# Fitting an antibody to a flavin reductase

How does an antibody grip a surface of loops and acidic side chains? Charged groups and exposed backbone are well served by water, so a binder must repay them for any water it displaces. This is the problem posed by our site on a flavin reductase from Micromonosporaceae.

Target sequence: MAIRNSSAVDHAAVRPDWTCSCGDQRWPCPDARMLLLRTTDPCRLSTRAGDWMREAARDLSDVTPAELFERFLSWTRDCG

Starting antibody Fv: VH: QITLKESGPTLVKPTQTLTLTCTVSGFSLTSYSVHWIRQPPGKALEWLGVIHRADQKIYNAAFMSRLTITKDNSKNQVVLTMNNMDPVDTATYYCARQLLLSGRLDYWGQGTLVTVSS VL: DIQMTQSPSSLSASVGDRVTITCKASQDIYNYLAWYQQKPGKAPKLLIYDASKRATGVPDRFSGSGYGTDFTFTISSLQPEDIATYFCQQQRRVTLTFGQGTKLEIK

This is the structural model for those sequences.
């Protein structure tokens, strides 16, 4: 599933490997994380990140739950 | 008992096309990526390219005009084709498995030395 | 592409010495760095990944650290069988790049 921001900067997830279209091995790449943090409400981002993690778990069956959490959720903020 | 093994010619003349086959065992090419890397004698490792499990191919820009990587999942084979060989392409050629999404190469073949000379 | 620069290019040490090799990336690679050991005539073997995690079966004397652009690989007590060339490799980009290697010899 491709994820695009409103500025048309392309850091899209390339399935099923979940690489970043920018050339990073892992989506969300660090630039994508920073962009999402700047441009997305914290509660919406946490919810979407949880959804992405669940989708990625189906594609990335050999990746541990701890690695999935670190990759998709650990960098997000709790909504308050 | 995960293994990768490179096979093909060891001597190639300048301008000829090199074809190397990486035969894998103990894992599925539908689940892992395979890279080609070379090492000229006494020099550093040089990444050539990768074929991902869903057939996405990414090549080193320096080689992309003459490099093709293909695979046959049912035969457990990944094939490197490199056109227009030159003596500077003399190197040991390795195939290696990327542990899923990690960017790390956990299993390598023994390598095969390819000499390009008249 | 991300350039990887290792130092030193070669190193001579005695059995039991602490050995340190450094690797610098031209761009931020976070903790996405691997270290490989390559013995003469052999393929590289993965020792360390994600900057600090040991691969399966790798002895405790091998360790790694670092984050961002500056990384260190350490052998806490050098053994005779550790004669090899050691390479770093950035794991961040799909286009892999390697350090030039550090040749380690025993005095």
């Amino acid at each position: 599933m491709a994820i695009r921001n409103s500025s048309a900067v392309d850091h899209a997830a390339v399935r099923p490997d979940w690489t970043c279209s920018c050339g990073d091995q892992r989506w969300p790449c660090p630039d994508a994380r920073m962009l999402l943090l700047r441009t997305t409400d914290p509660c919406r981002l946490s919810t979407r990140a949880g959804d992405w993690m669940r989708e990625a778990a189906r594609d990335l069956s050999d990746v541990t739950p701890a690695e999935l959490f670190e990759r998709f959720l650990s960098w997000t903020r709790d909504c308050g | 008992q995960i293994t990768l093994k490179e096979s093909g010619p060891t001597l190639v003349k300048p301008t000829q096309t090199l074809t190397l086959t990486c035969t894998v065992s103990g894992f599925s090419l539908t689940s892992y990526s395979v890279h080609w890397i070379r090492q000229p004698p006494g020099k550093a490792l040089e990444w050539l390219g990768v074929i991902h499990r869903a057939d996405q191919k990414i090549y080193n820009a320096a080689f992309m005009s003459r490099l093709t990587i293909t695979k046959d999942n049912s035969k457990n084979q990944v094939v490197l084709t490199m056109n227009n060989m030159d003596p500077v392409d003399t190197a040991t050629y390795y195939c290696a498995r990327q542990l899923l999404l990690s960017g790390r190469l956990d299993y390598w073949g023994q390598g095969t030395l390819v000499t390009v000379s008249s | 592409d991300i350039q990887m620069t290792q130092s030193p290019s070669s190193l001579s040490a005695s059995v039991g010495d602490r050995v340190t090799i450094t690797c610098k990336a031209s761009q931020d690679i976070y903790n996405y760095l691997a270290w490989y050991q390559q013995k003469p005539g052999k393929a590289p073997k993965l020792l360390i990944y994600d900057a600090s995690k040991r691969a399966t079966g790798v002895p405790d004397r091998f360790s790694g650290s670092g984050y961002g652009t500056d990384f260190t690989f350490t052998i806490s007590s050098l053994q005779p069988e550790d004669i090899a060339t050691y390479f770093c490799q950035q794991q961040r980009r799909v286009t892999l790049t390697f350090g030039q290697g550090t040749k380690l010899e025993i005095k």

All structures and effects here come from a prediction model, and real binding may differ. Antibody residues carry VH or VL and are numbered sequentially along each chain; unprefixed residues are the target's. Each mutant is built on the template, the best design so far.

## VH Gly103→Ala + VL Arg93→Tyr

VH Gly103 grazes Gln25, while VL Arg93 salt-bridges Asp24 and hydrogen-bonds to the Cys22 backbone. Can this mutant out-bind the template? No, a tie is predicted, and the template stays. The alanine packs against Gln25 and the tyrosine against Gly23 and Asp24, perhaps offsetting the lost polar bonds.

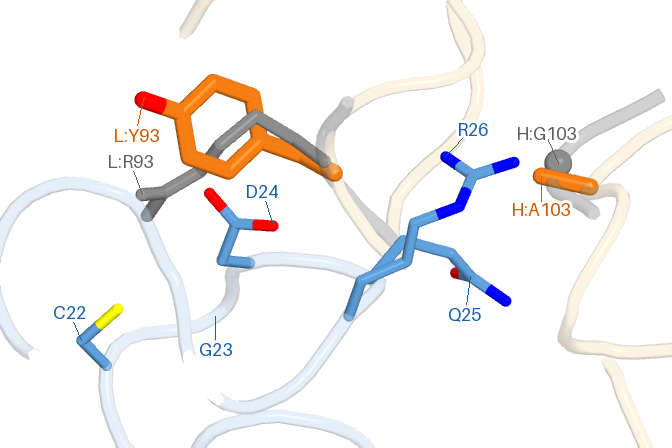
VL Arg93→Tyr + VH Gly103→Ala near Cys22 through Arg26, with old side chains gray, new ones orange and target residues blue. Dashes in these pictures mark polar contacts in a single prediction; a bond that most other predictions lack is treated as absent in the text.

## VH Gln56→Arg + VL Val94→Ile

VH Gln56 scarcely reaches Val14 and Thr19; VL Val94 rests on Thr19, Gly23 and Gln25. Is binding impaired? Not at all: predicted binding improves, and this becomes the template. The arginine packs against Val14 and hydrogen-bonds to Thr19, while the isoleucine keeps valine's contacts. Longer reach may help, though neither mutation is tested alone.

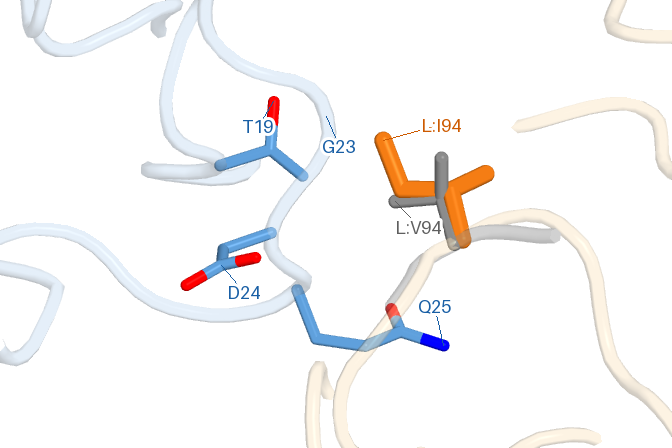
VL Val94→Ile beside Thr19, Gly23, Asp24 and Gln25.

## VL Arg92→Tyr

VL Arg92, in CDR-L3, salt-bridges Asp24. Does tyrosine reduce affinity? Yes, predicted affinity falls. Tyrosine hydrogen-bonds to Asp24 and adds packing against Pro30, but these apparently cannot replace a positive charge beside the carboxylate.

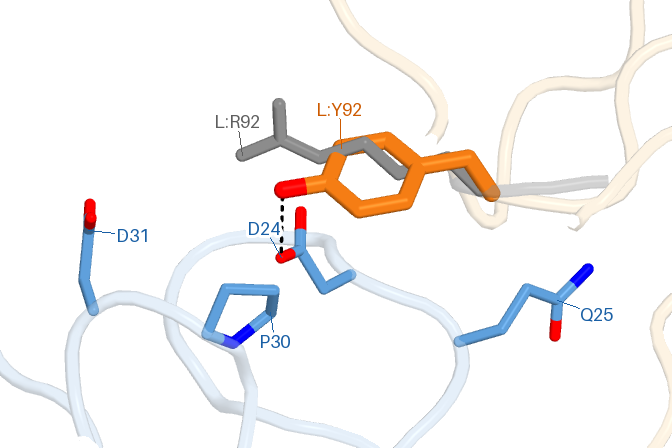
VL Arg92→Tyr near Asp24, Gln25 and Pro30.

## VH Gln98→Asp + VL Tyr32→Gln

VH Gln98 hydrogen-bonds to Gln25, and VL Tyr32 lies against Arg26. How should we characterise their replacement? As unfavourable: modelled binding suffers. Both contacts dwindle to a glancing touch. Losing either could explain the result, as could adding an acid near an acidic surface.

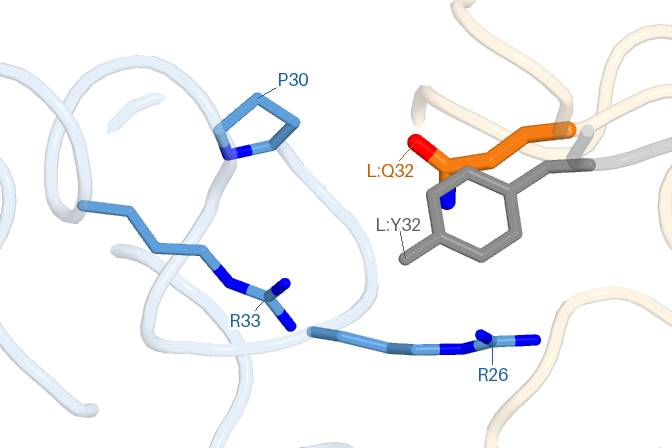
VL Tyr32→Gln with Arg26, Pro30 and Arg33.

## VH His52→Phe

VH His52, in CDR-H2, touches and hydrogen-bonds to Asp17. Might this mutant bind more poorly? No, it is expected to bind better, and it becomes the template. Phenylalanine gives up the hydrogen bond but covers both Asp17 and Thr19. Broader packing seems worth more here than a bond that water can also supply.

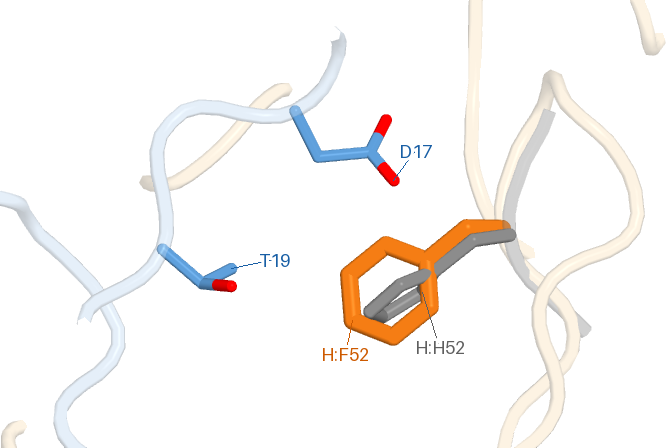
VH His52→Phe beside Asp17 and Thr19.

## VL Tyr32→Ser + VL Ile94→Val

VL Tyr32 leans on Arg26, and VL Ile94 spans Thr19 and Gly23 through Gln25. What is the net effect of shrinking both? A predicted loss in binding. Serine makes no lasting contact and valine loses Asp24, so reduced packing is a plausible cause.

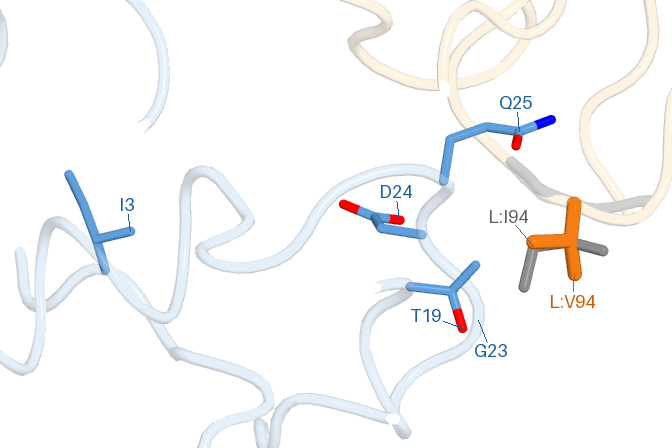
VL Ile94→Val near Thr19, Gly23, Asp24 and Gln25.

## VH Leu101→Phe + VL Asn31→Lys

VH Leu101, in CDR-H3, contacts Asp17, Trp18, Leu60 and Arg71, and its backbone bonds to Arg26. VL Asn31 has no stable partner. Can this mutant out-bind the template? Yes, it is predicted to, and it takes over as template. Phenylalanine retains only Leu60, while lysine salt-bridges Glu70. The new charge pair may contribute, but the two mutations' effects cannot be separated.

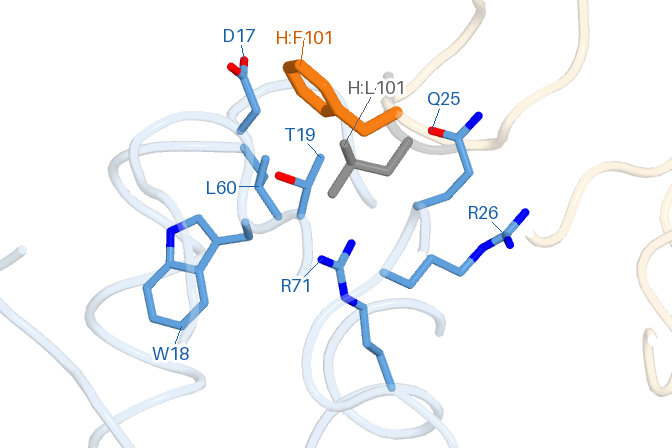
VH Leu101→Phe among Asp17, Trp18, Arg26, Leu60 and Arg71.

## VH Arg53→Asn

VH Arg53 salt-bridges Asp17 and hydrogen-bonds to the backbones of Pro16 and Asp59. Is binding impaired by asparagine? Yes, according to the prediction. The shorter, neutral side chain merely brushes Asp17, probably lacking the reach and charge to tie these groups together.

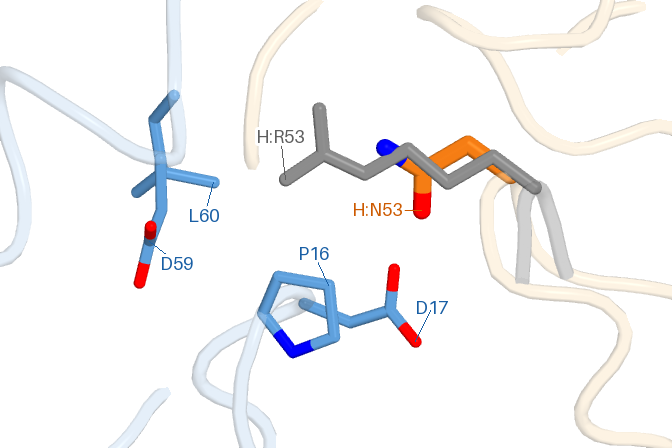
VH Arg53→Asn with Pro16, Asp17, Asp59 and Leu60.

## VH Ser102→Thr + VL Arg92→Lys

The backbone of VH Ser102 bonds to Arg26, and VL Arg92 pairs with Asp24. Do these mutations reduce affinity? No, computed affinity is about the same, and the template stays. Both interactions survive. Set beside the tyrosine mutant, this suggests that VL position 92 needs a positive charge more than arginine itself.

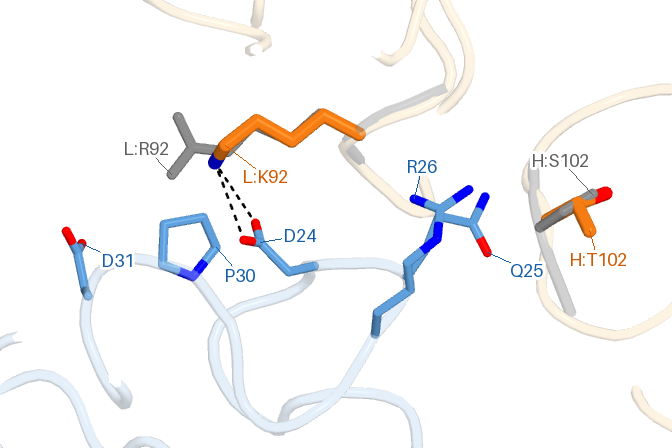
VL Arg92→Lys + VH Ser102→Thr near Asp24, Gln25 and Arg26.

## VH Gly103→His + VL Ile94→Gln

VH Gly103 skims Gln25 and Arg26; VL Ile94 covers Thr19 and Gly23 through Gln25. How would you describe this mutant's effect? Neutral: predicted binding hardly moves, so the template is kept. Histidine hydrogen-bonds to Arg26, and glutamine to the backbones of Cys20, Gly23 and Asp24. Desolvation may cancel these gains, as may VH Phe52 losing Thr19 and VH Gln98 losing its bond to Gln25.

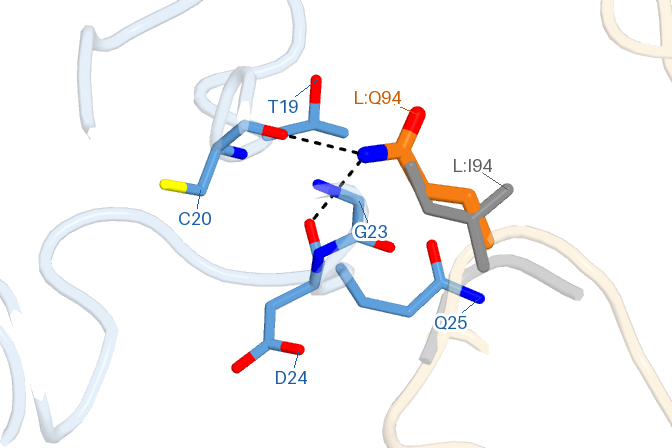
VL Ile94→Gln beside Thr19, Cys20, Gly23, Asp24 and Gln25.

## VH Phe52→His + VL Tyr32→Gly

VH Phe52 sits against Asp17 and Thr19, and VL Tyr32 against Arg26. Might this mutant bind more poorly? Yes, poorer binding is expected. Histidine trades packing for a bond to Asp17, glycine loses touch with the target, and the backbones of VH Ser102 and VL Gln91 release Arg26. Histidine has already fared worse than phenylalanine, and losing the tyrosine may add to the cost.

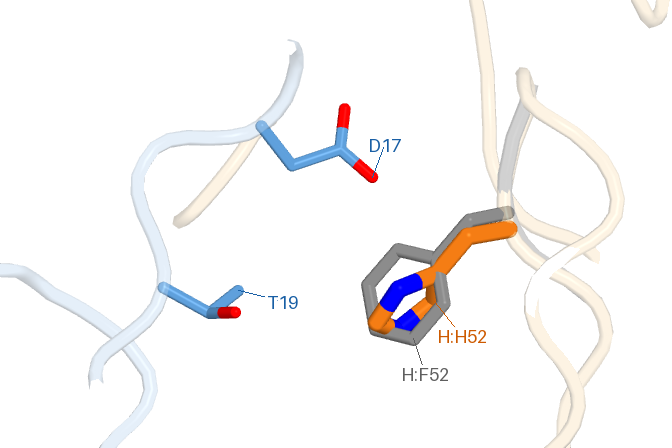
VH Phe52→His with Asp17 and Thr19.

## VL Tyr32→Glu + VL Arg93→Asn

VL Tyr32 supports Arg26, while VL Arg93 engages Cys22 through Gln25. What is the net effect of replacing them? A large predicted loss. Glutamate salt-bridges Arg26, but asparagine keeps only a backbone bond to Gln25. Backbone bonds to Arg26 and the VL Lys31 bridge to Glu70 also vanish. Shifting charge toward negative probably suits this acidic site badly.

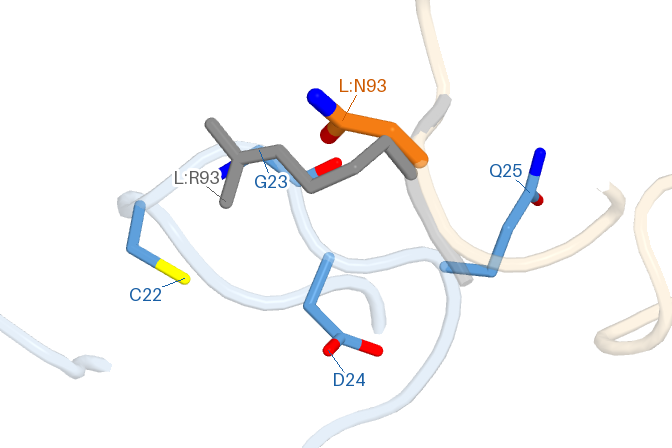
VL Arg93→Asn alongside Cys22 through Gln25.

## VH Gly103→Leu + VL Arg93→Tyr

VH Gly103 lies at the fringe of Gln25 and Arg26, and VL Arg93 salt-bridges Asp24. Can this mutant out-bind the template? No, it is predicted to fall short. Leucine meets Gln25 and tyrosine meets Gly23 and Asp24, but the salt bridge and backbone bonds to Arg26 go. The same tyrosine ties when paired with alanine, so leucine's bulk may matter, although the template also differs.

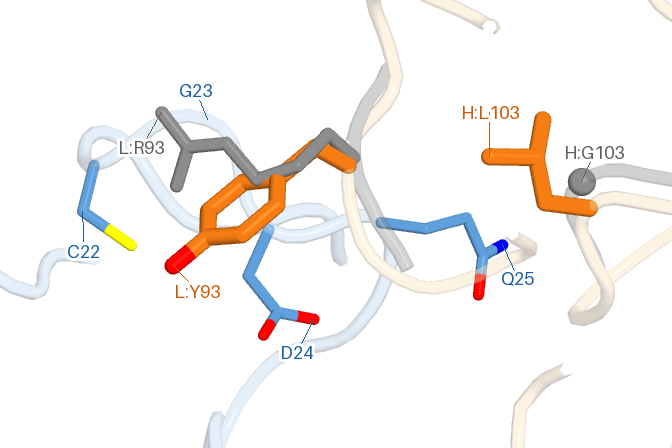
VL Arg93→Tyr + VH Gly103→Leu near Cys22 through Gln25.

## VH Ala54→Ile + VL Tyr32→Glu

VH Ala54 touches Pro16, and VL Tyr32 flanks Arg26. Is binding impaired? Yes, modelled binding weakens. Isoleucine still meets Pro16, but glutamate hardly reaches Arg26, which again loses bonds to the antibody backbone. The missing ring is a likely culprit, though isoleucine may share the blame.

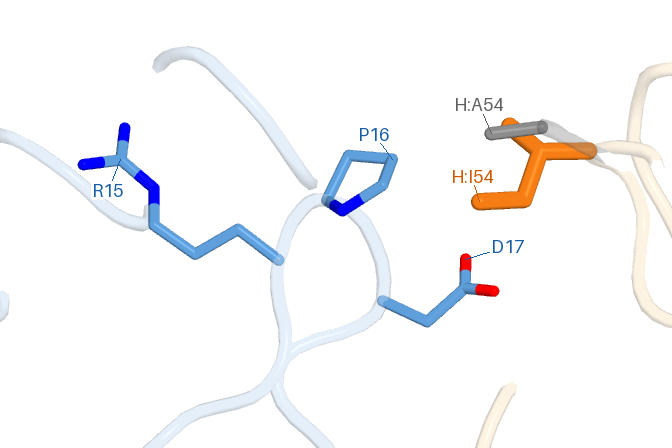
VH Ala54→Ile beside Arg15, Pro16 and Asp17.

## VH Arg56→Ala + VL Leu96→Ile

In this template, VH Arg56 salt-bridges Asp17 besides contacting Val14 and Thr19; VL Leu96 just brushes Gln25. Do these mutations reduce affinity? Yes, computed affinity drops. Neither new residue holds a contact, and VH Phe52 slips off Thr19. The arginine has more to lose, so its removal probably matters more.

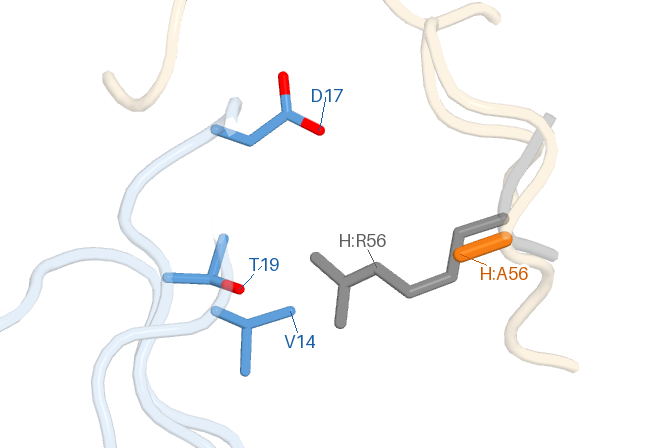
VH Arg56→Ala with Val14, Asp17 and Thr19.

## VL Gln91→Thr

VL Gln91 bonds to Arg26 through its backbone. How should we characterise threonine here? As neutral: predicted binding is similar, and the template stands. Threonine adds a side-chain bond to Arg26, perhaps offset as VL Arg93 loses its backbone bond to Gln25 and VL Asp50 approaches the like-charged Glu70.

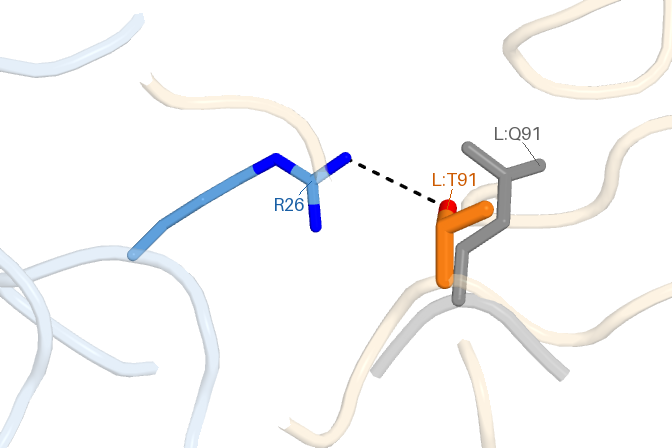
VL Gln91→Thr beside Arg26.

## What does this target want?

The best design carries VH His52→Phe + VH Gln56→Arg + VH Leu101→Phe + VL Asn31→Lys + VL Val94→Ile. It is predicted to bind far better than the start, with moderate confidence in the modelled interface.

Its sequence: VH: QITLKESGPTLVKPTQTLTLTCTVSGFSLTSYSVHWIRQPPGKALEWLGVIFRADRKIYNAAFMSRLTITKDNSKNQVVLTMNNMDPVDTATYYCARQLLFSGRLDYWGQGTLVTVSS VL: DIQMTQSPSSLSASVGDRVTITCKASQDIYKYLAWYQQKPGKAPKLLIYDASKRATGVPDRFSGSGYGTDFTFTISSLQPEDIATYFCQQQRRITLTFGQGTKLEIK

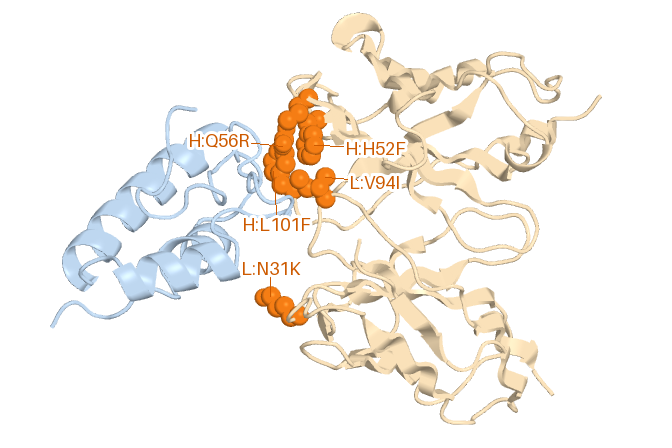
The final complex, with the target pale blue, the antibody pale orange and side chains that differ from the start as orange spheres.

The predictions favor positive side chains facing the target's acids: VH Arg53 and VH Arg56 at Asp17, and arginine or lysine at VL position 92 for Asp24. With less certainty, they favor VL Arg93 at Asp24 and VL Lys31 at Glu70.

They also favor aromatic packing, from VH Phe52 on Asp17 and Thr19 and from VL Tyr32 on Arg26. Every mutant lacking that tyrosine fares worse, though each carries another mutation. VH Phe101 on Leu60 and VL Ile94 along the Gly23 loop add packing, but neither is shown to be essential.

The changes to avoid are removing the positive anchors, introducing acids, and disturbing the backbone bonds to Arg26. An extra hydrogen bond does not by itself promise better predicted binding, so weigh each against the water and neighbouring contacts it displaces.